The target was S-adenosylmethionine tRNA ribosyltransferase from Actinomycetes.

Target sequence: MGLGEEIVDKLAARKPESSICPSDVARDHGDDWRDLMDDVRAAAAELAAAGTVIITQGDREVDMAAAKGPIRIRRGPKWQD

Starting antibody Fv, numbered sequentially along each chain: VH: QVQLVQSGAEVKKPGSSVKVSCKASGGSIILGDTSWVRQAPGQGLEWMGWIVPMIDRKNYAQKFQGRVIITADESSNTAYMELNSLKSEDTAVYYCAKTVAVLVVDGGIEYYQYANIWGQGTMVTVSS VL: DIVLTQTPLSLPVSLGDQASISCRSSQSLLHKYGSAWLHWYLQKPGQSPKLLIYKASNRASGVPDRFSGSGSGTDFTLKISRVEAEDLGVYFCSQLARGSPITFGAGTKLELK

All structures and changes in binding were predicted computationally, and none was confirmed by measurement.

## Round 1: light 55

Light Lys55Asn was predicted to bind worse than the starting design, the first baseline. This CDR-L2 lysine had formed a salt bridge with target Glu61, and the variant could not be placed reliably on the target. Asparagine is shorter and uncharged, so the loss of that pairing was the likely cause.

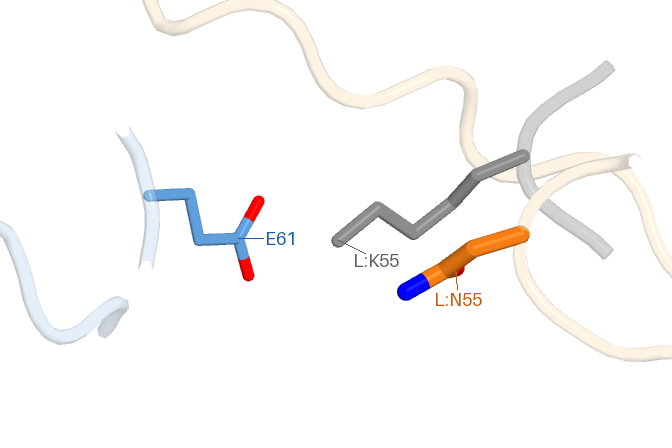
Light Lys55Asn beside target Glu61, with the old side chain in gray, the new one in orange and the target in blue. Each close-up shows one of several predicted models, with close polar atoms joined by dashes; the description keeps to bonds found in a majority of the models.

## Round 2: heavy 55

The predicted affinity of heavy Ile55Phe sank below the baseline. In CDR-H2, the isoleucine had nestled against target Gly4, Glu5, Val8, Leu47 and Thr52, a largely helical patch. Phenylalanine gave no dependable model of the complex. It preserved hydrophobicity, which suggested that its larger, flat ring was the difficulty.

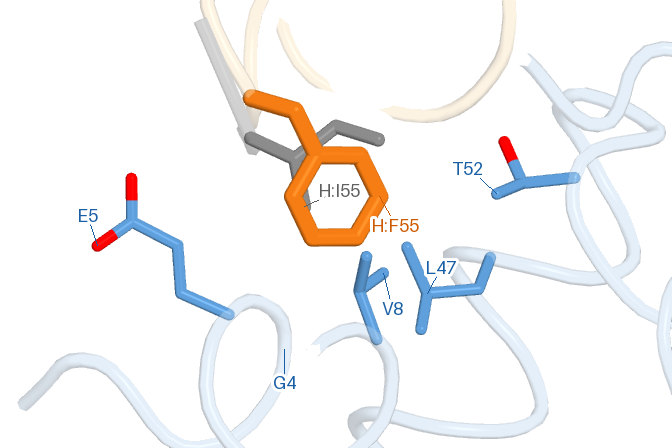
Heavy Ile55Phe, laid onto the earlier design's pose, with target Gly4, Glu5, Val8, Leu47 and Thr52.

## Round 3: heavy 55

Set against the baseline, heavy Ile55His was a much weaker binder in the prediction. The packing of the isoleucine gave way to an uncertain binding arrangement. Histidine combines a rigid ring with polar nitrogens, probably a poor match for the aliphatic side chains of target Val8 and Leu47.

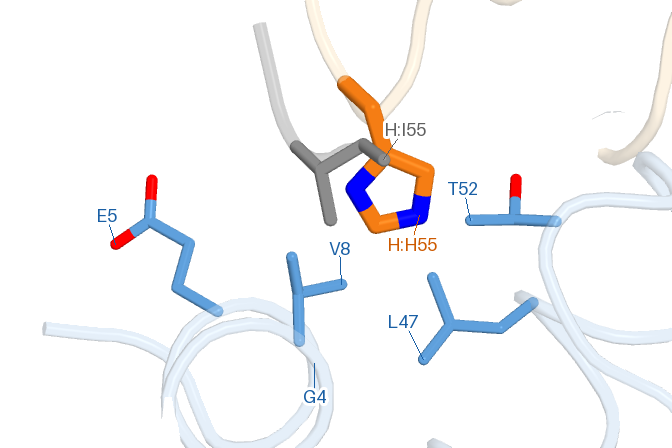
Heavy Ile55His with target Gly4, Glu5, Val8, Leu47 and Thr52.

## Round 4: light 33

Light Tyr33Asp was evaluated and was predicted to hurt binding. The CDR-L1 tyrosine had lain against target Ile54, Thr56, Asp59, Arg60, Glu61 and Arg74, hydrogen bonding to Arg74 and, backbone to backbone, to Glu61. The variant's position could not be established. Aspartate offered less surface and may have been repelled by target Asp59 and Glu61.

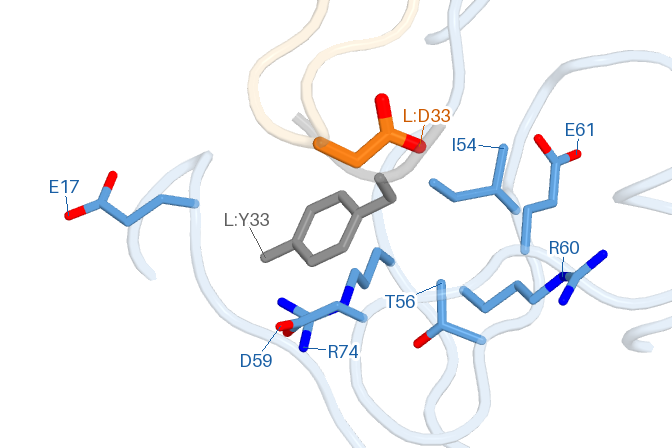
Light Tyr33Asp with target residues including Ile54, Asp59, Glu61 and Arg74.

## Round 5: heavy 58

The edit heavy Lys58Thr brought a predicted improvement and entered the baseline. The CDR-H2 lysine had made a backbone hydrogen bond with target Gln80, whereas threonine held no consistent contact in this model. Elsewhere, light Gly99 gained a backbone hydrogen bond to target Pro77, and heavy Ile55 lost target Thr52. Any benefit therefore seemed indirect.

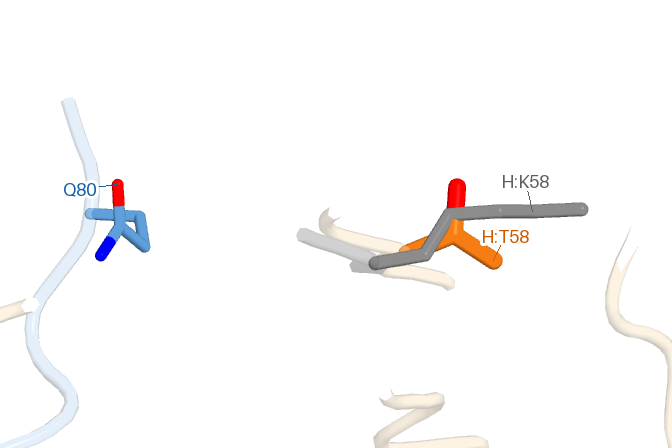
Heavy Lys58Thr beside target Gln80.

## Round 6: heavy 50

For heavy Trp50Ala, the computed call was much worse. The CDR-H2 tryptophan had rested against target Lys78, a loop residue that also paired with heavy Asp33. With alanine, no credible complex emerged. An indole ring offers a broad face to the long lysine side chain, support that a methyl group presumably could not supply.

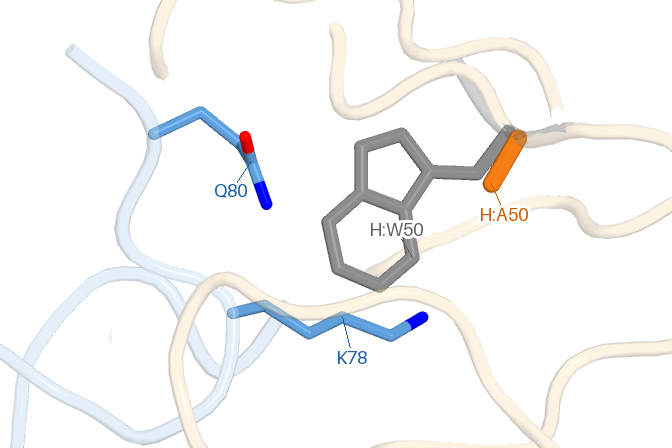
Heavy Trp50Ala, laid onto the earlier design's pose, with target Lys78 and Gln80.

## Round 7: heavy 55

The modelled affinity of heavy Ile55Tyr fell far below the baseline. Isoleucine had still contacted target Gly4, Glu5, Val8 and Leu47, but the tyrosine variant could not be positioned with confidence. Like phenylalanine and histidine, tyrosine pointed to a site unsuited to aromatic rings, perhaps especially polar ones.

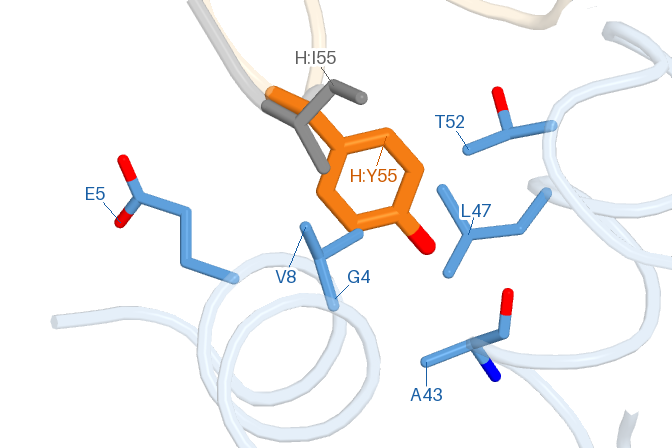
Heavy Ile55Tyr, laid onto the earlier design's pose, with target residues including Val8, Ala43 and Leu47.

## Round 8: light 35

Light Ser35Pro was predicted to be a much stronger binder and became the baseline. The CDR-L1 serine had no lasting target contact, and proline only grazed target Glu61. Heavy Gly32 gained a backbone hydrogen bond to target Glu46, while heavy Met54 and Ile55 reached target Gly4 and Thr52, respectively. Heavy Thr99 lost its hydrogen bond to target Lys78, and heavy Val100 withdrew from target Ala49 and Ala50. Proline may have shaped the loop and reseated the antibody, but its own contacts did not explain the gain.

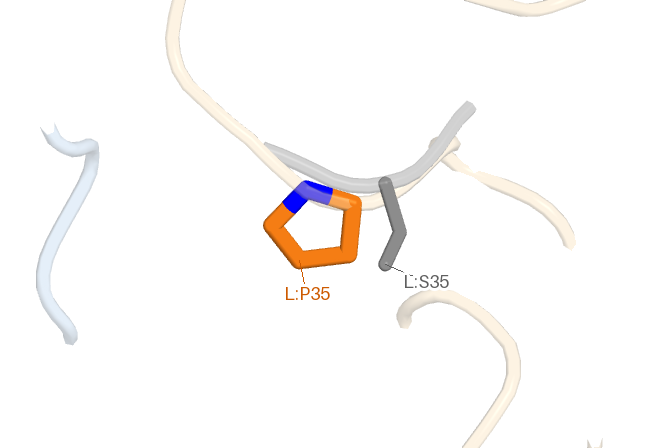
Light Ser35Pro, with no target residue close enough to be drawn.

## Round 9: light 34 and 96

Light Gly34Ala + Leu96Ile helped predicted binding, and both edits were carried forward. Neither residue at light 34 touched the target consistently, while isoleucine in CDR-L3 kept the leucine's packing on target Pro77 and Lys78. Light Lys55 gained packing on target Glu61, although light Tyr33 and Arg98 lost some of theirs. Both edits restrict backbone freedom, a possible benefit, but neither could be credited separately.

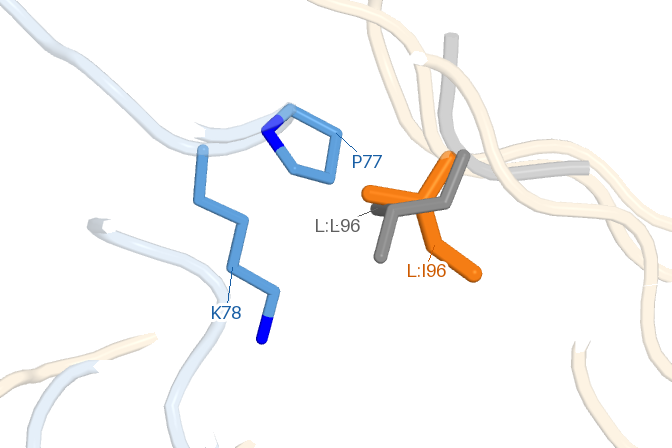
Light Leu96Ile with target Pro77 and Lys78.

## Round 10: light 98

The next edit, light Arg98Gln, produced a steep predicted decline. The CDR-L3 arginine had hydrogen bonded to the backbone of target Arg75, Gly76 and Pro77 and packed against Pro77 and Trp79. Glutamine kept only the bonds to Gly76 and Pro77. Heavy-chain contacts also shifted, with heavy Gly32 losing its bond to target Glu46. Arginine's reach and multiple hydrogen-bond donors probably secured this part of the target.

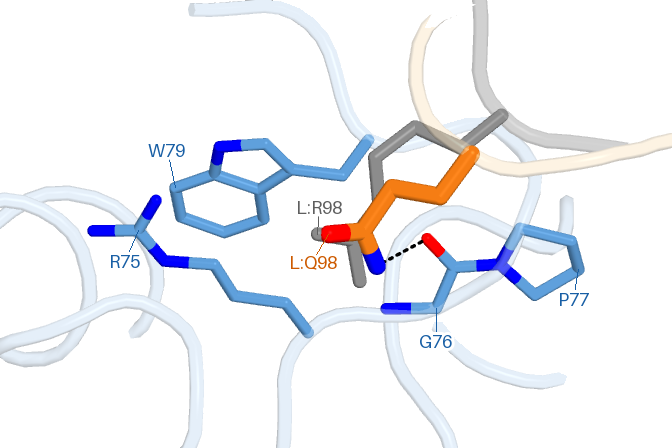
Light Arg98Gln with target Arg75, Gly76, Pro77 and Trp79.

## Round 11: heavy 50 and 100

Heavy Trp50Ser + Val100Leu drew a prediction of much worse binding. Serine replaced the ring's packing on target Lys78 with a hydrogen bond, while leucine in CDR-H3, like valine, only brushed target Ala49. Heavy Ile55, Tyr112 and Tyr114 also lost contacts. Given round 6, removal of the tryptophan was the likelier cause, though the leucine was not tested alone.

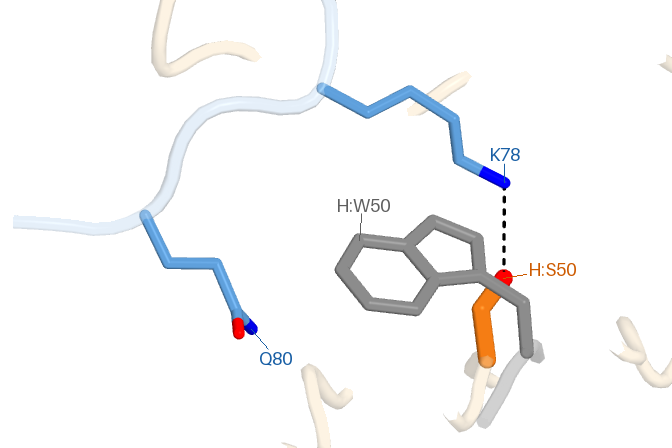
Heavy Trp50Ser with target Lys78 and Gln80.

## Round 12: heavy 55 and 114

The expected affinity of heavy Ile55Pro + Tyr114Lys dropped far below the baseline. The isoleucine had occupied its helical patch, and the CDR-H3 tyrosine had packed against target Ala49, Asp63 and Met64. The variant yielded no trustworthy complex. Proline could have distorted CDR-H2, and lysine removed an aromatic surface, so either or both may have been responsible.

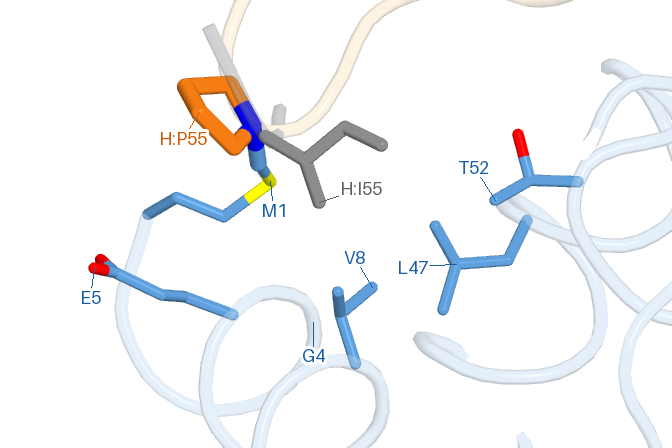
Heavy Ile55Pro with target residues including Gly4, Val8, Leu47 and Thr52.

## Round 13: heavy 99

Heavy Thr99Asn was modelled as a stronger binder than the baseline and was retained. The CDR-H3 threonine had packed on target Ala49, whereas asparagine only skimmed Ala49 and Ala50. Heavy Met54 lost contact with target Gly4, as did heavy Tyr114 with target Asp63. These contacts did not account for the improvement.

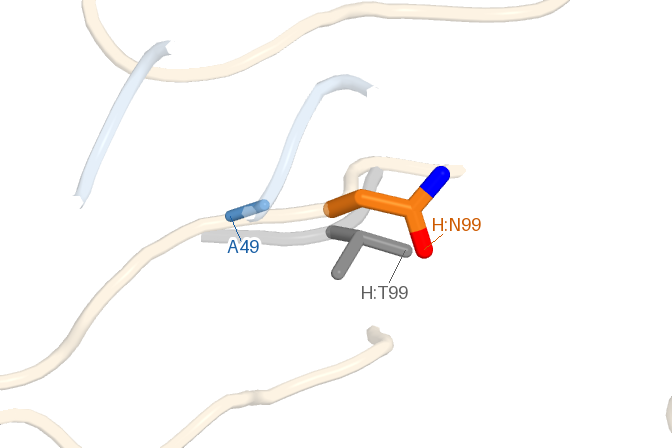
Heavy Thr99Asn beside target Ala49.

## Round 14: heavy 101

On evaluation, heavy Ala101Val neither helped nor hurt predicted binding, and alanine was kept. Both residues sat in CDR-H3 against target Ala45 and Glu46, with a backbone hydrogen bond to Glu46. This helical surface apparently had room for the extra methyl groups but offered them no new partner.

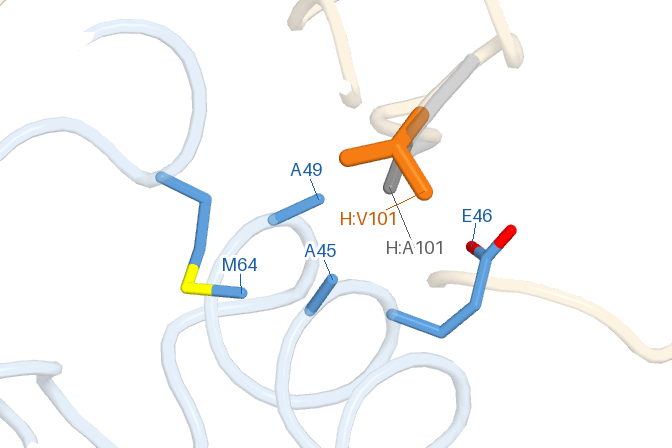
Heavy Ala101Val with target Ala45, Glu46, Ala49 and Met64.

## Round 15: light 33

The edit light Tyr33Asn led to no appreciable predicted change and was not adopted. Asparagine gave up the packing on target Ile54, Thr56 and Asp59 and the hydrogen bond to Arg74. It still touched Arg74, kept the backbone bond with Glu61 and added a hydrogen bond to the Asp59 backbone. The ring thus appeared dispensable, suggesting that charge had been the problem in round 4, albeit on a different baseline.

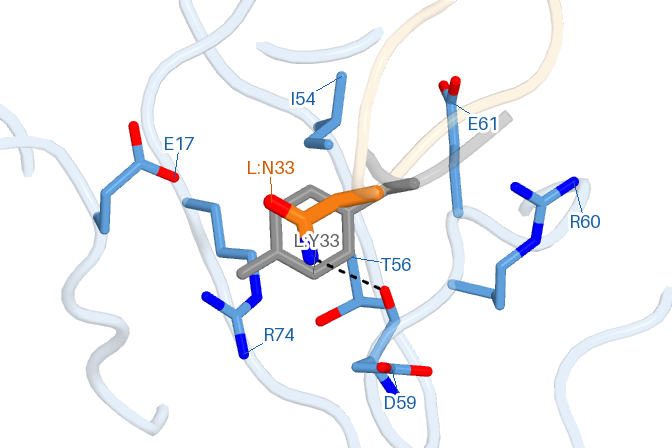
Light Tyr33Asn with target residues including Ile54, Asp59, Glu61 and Arg74.

## Round 16: light 34 and 35

For light Ala34Asp + Pro35Asn, the computed call was essentially no difference, so the baseline stood. Both original residues had only grazed target Glu61. Aspartate made a backbone hydrogen bond with target Arg60 but brought its negative charge near Glu61. Asparagine packed against Glu61 and made a backbone hydrogen bond with it, and light Arg98 gained packing on target Gly76. These additions may have offset the repulsion and the loss of proline.

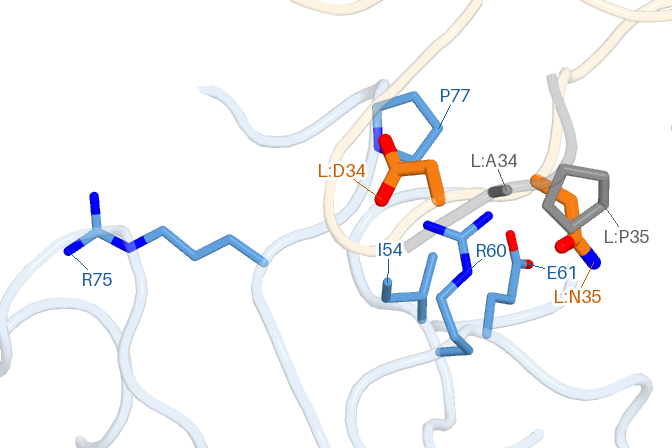
Light Ala34Asp + Pro35Asn with target residues including Arg60 and Glu61.

## Round 17: light 37

The predicted affinity of light Trp37Thr fell below the baseline. This framework tryptophan had spanned target Gly51, Ile54, Glu61 and Pro77 and hydrogen bonded to Glu61. Threonine reached only Pro77, although heavy Met54 regained target Gly4. The small side chain probably could not bridge the surface that the indole had covered.

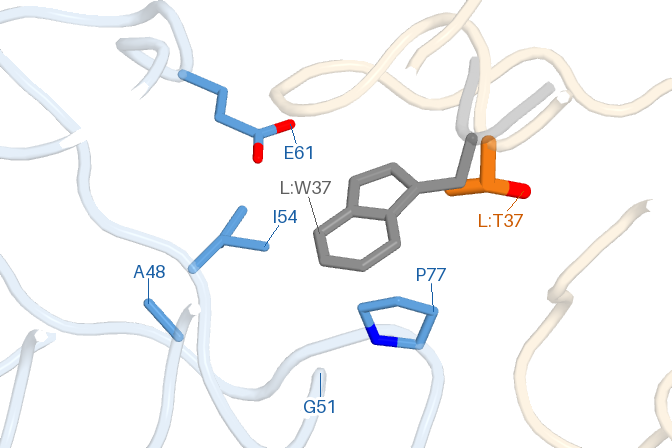
Light Trp37Thr with target Ala48, Gly51, Ile54, Glu61 and Pro77.

## Round 18: heavy 112

Heavy Tyr112Phe was predicted to be about equivalent to the baseline, and tyrosine remained. Either CDR-H3 ring packed against the helical target residues Ala42, Ala45 and Met64, with the backbone hydrogen bond to Ala65 intact. The hydroxyl therefore seemed to contribute little on this nonpolar surface.

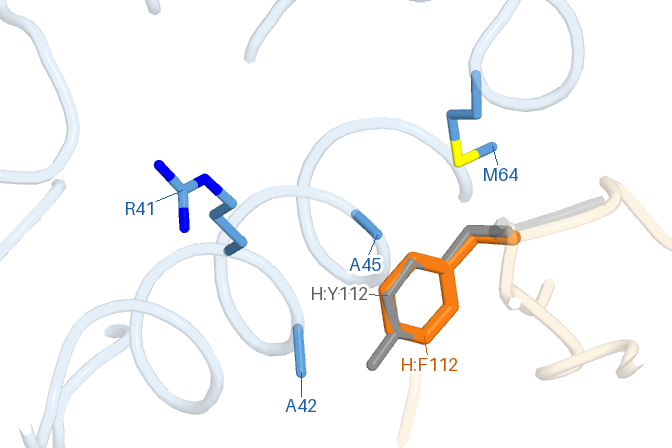
Heavy Tyr112Phe with target Arg41, Ala42, Ala45 and Met64.

## The resulting design

The best design was the baseline reached in round 13, carrying heavy Lys58Thr + Thr99Asn and light Gly34Ala + Ser35Pro + Leu96Ile. It was predicted to bind far better than the starting design, and its interface was modelled with confidence.

Final sequence: VH: QVQLVQSGAEVKKPGSSVKVSCKASGGSIILGDTSWVRQAPGQGLEWMGWIVPMIDRTNYAQKFQGRVIITADESSNTAYMELNSLKSEDTAVYYCAKNVAVLVVDGGIEYYQYANIWGQGTMVTVSS VL: DIVLTQTPLSLPVSLGDQASISCRSSQSLLHKYAPAWLHWYLQKPGQSPKLLIYKASNRASGVPDRFSGSGSGTDFTLKISRVEAEDLGVYFCSQIARGSPITFGAGTKLELK

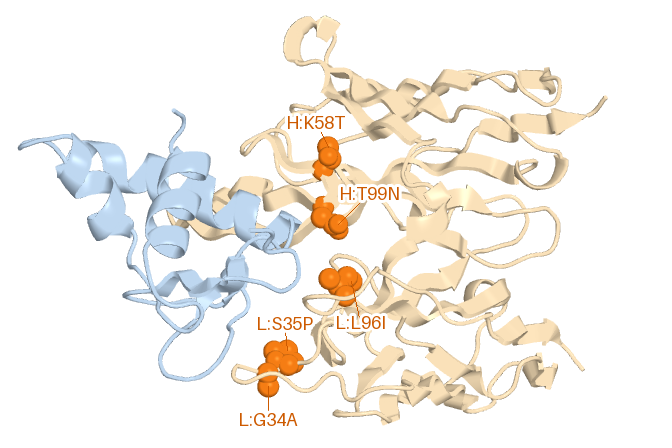
The whole final complex, with the target in pale blue, the binder in pale orange and the side chains that differ from the start as orange spheres.

The predictions favored a binder that held the target's Lys78 loop with a broad ring at heavy Trp50, a long hydrogen-bond donor at light Arg98 and aliphatic packing at light Ile96. Heavy Asp33 supplied a salt bridge there, though it was never varied. Target Glu61 was best served by the positive charge of light Lys55 and the indole of light Trp37. The patch around target Val8 and Leu47 favored the branched aliphatic chain of heavy Ile55.

The predicted gains came from edits that added little direct contact, most notably proline at light 35, although light Asp34 and Asn35 together did about as well as Ala34 and Pro35. There was also latitude for tyrosine or asparagine at light 33, alanine or valine at heavy 101, and tyrosine or phenylalanine at heavy 112. The predictions argued against aromatic rings at heavy 55, aspartate at light 33, small replacements for either interface tryptophan, and shorter neutral residues in place of light Lys55 or Arg98.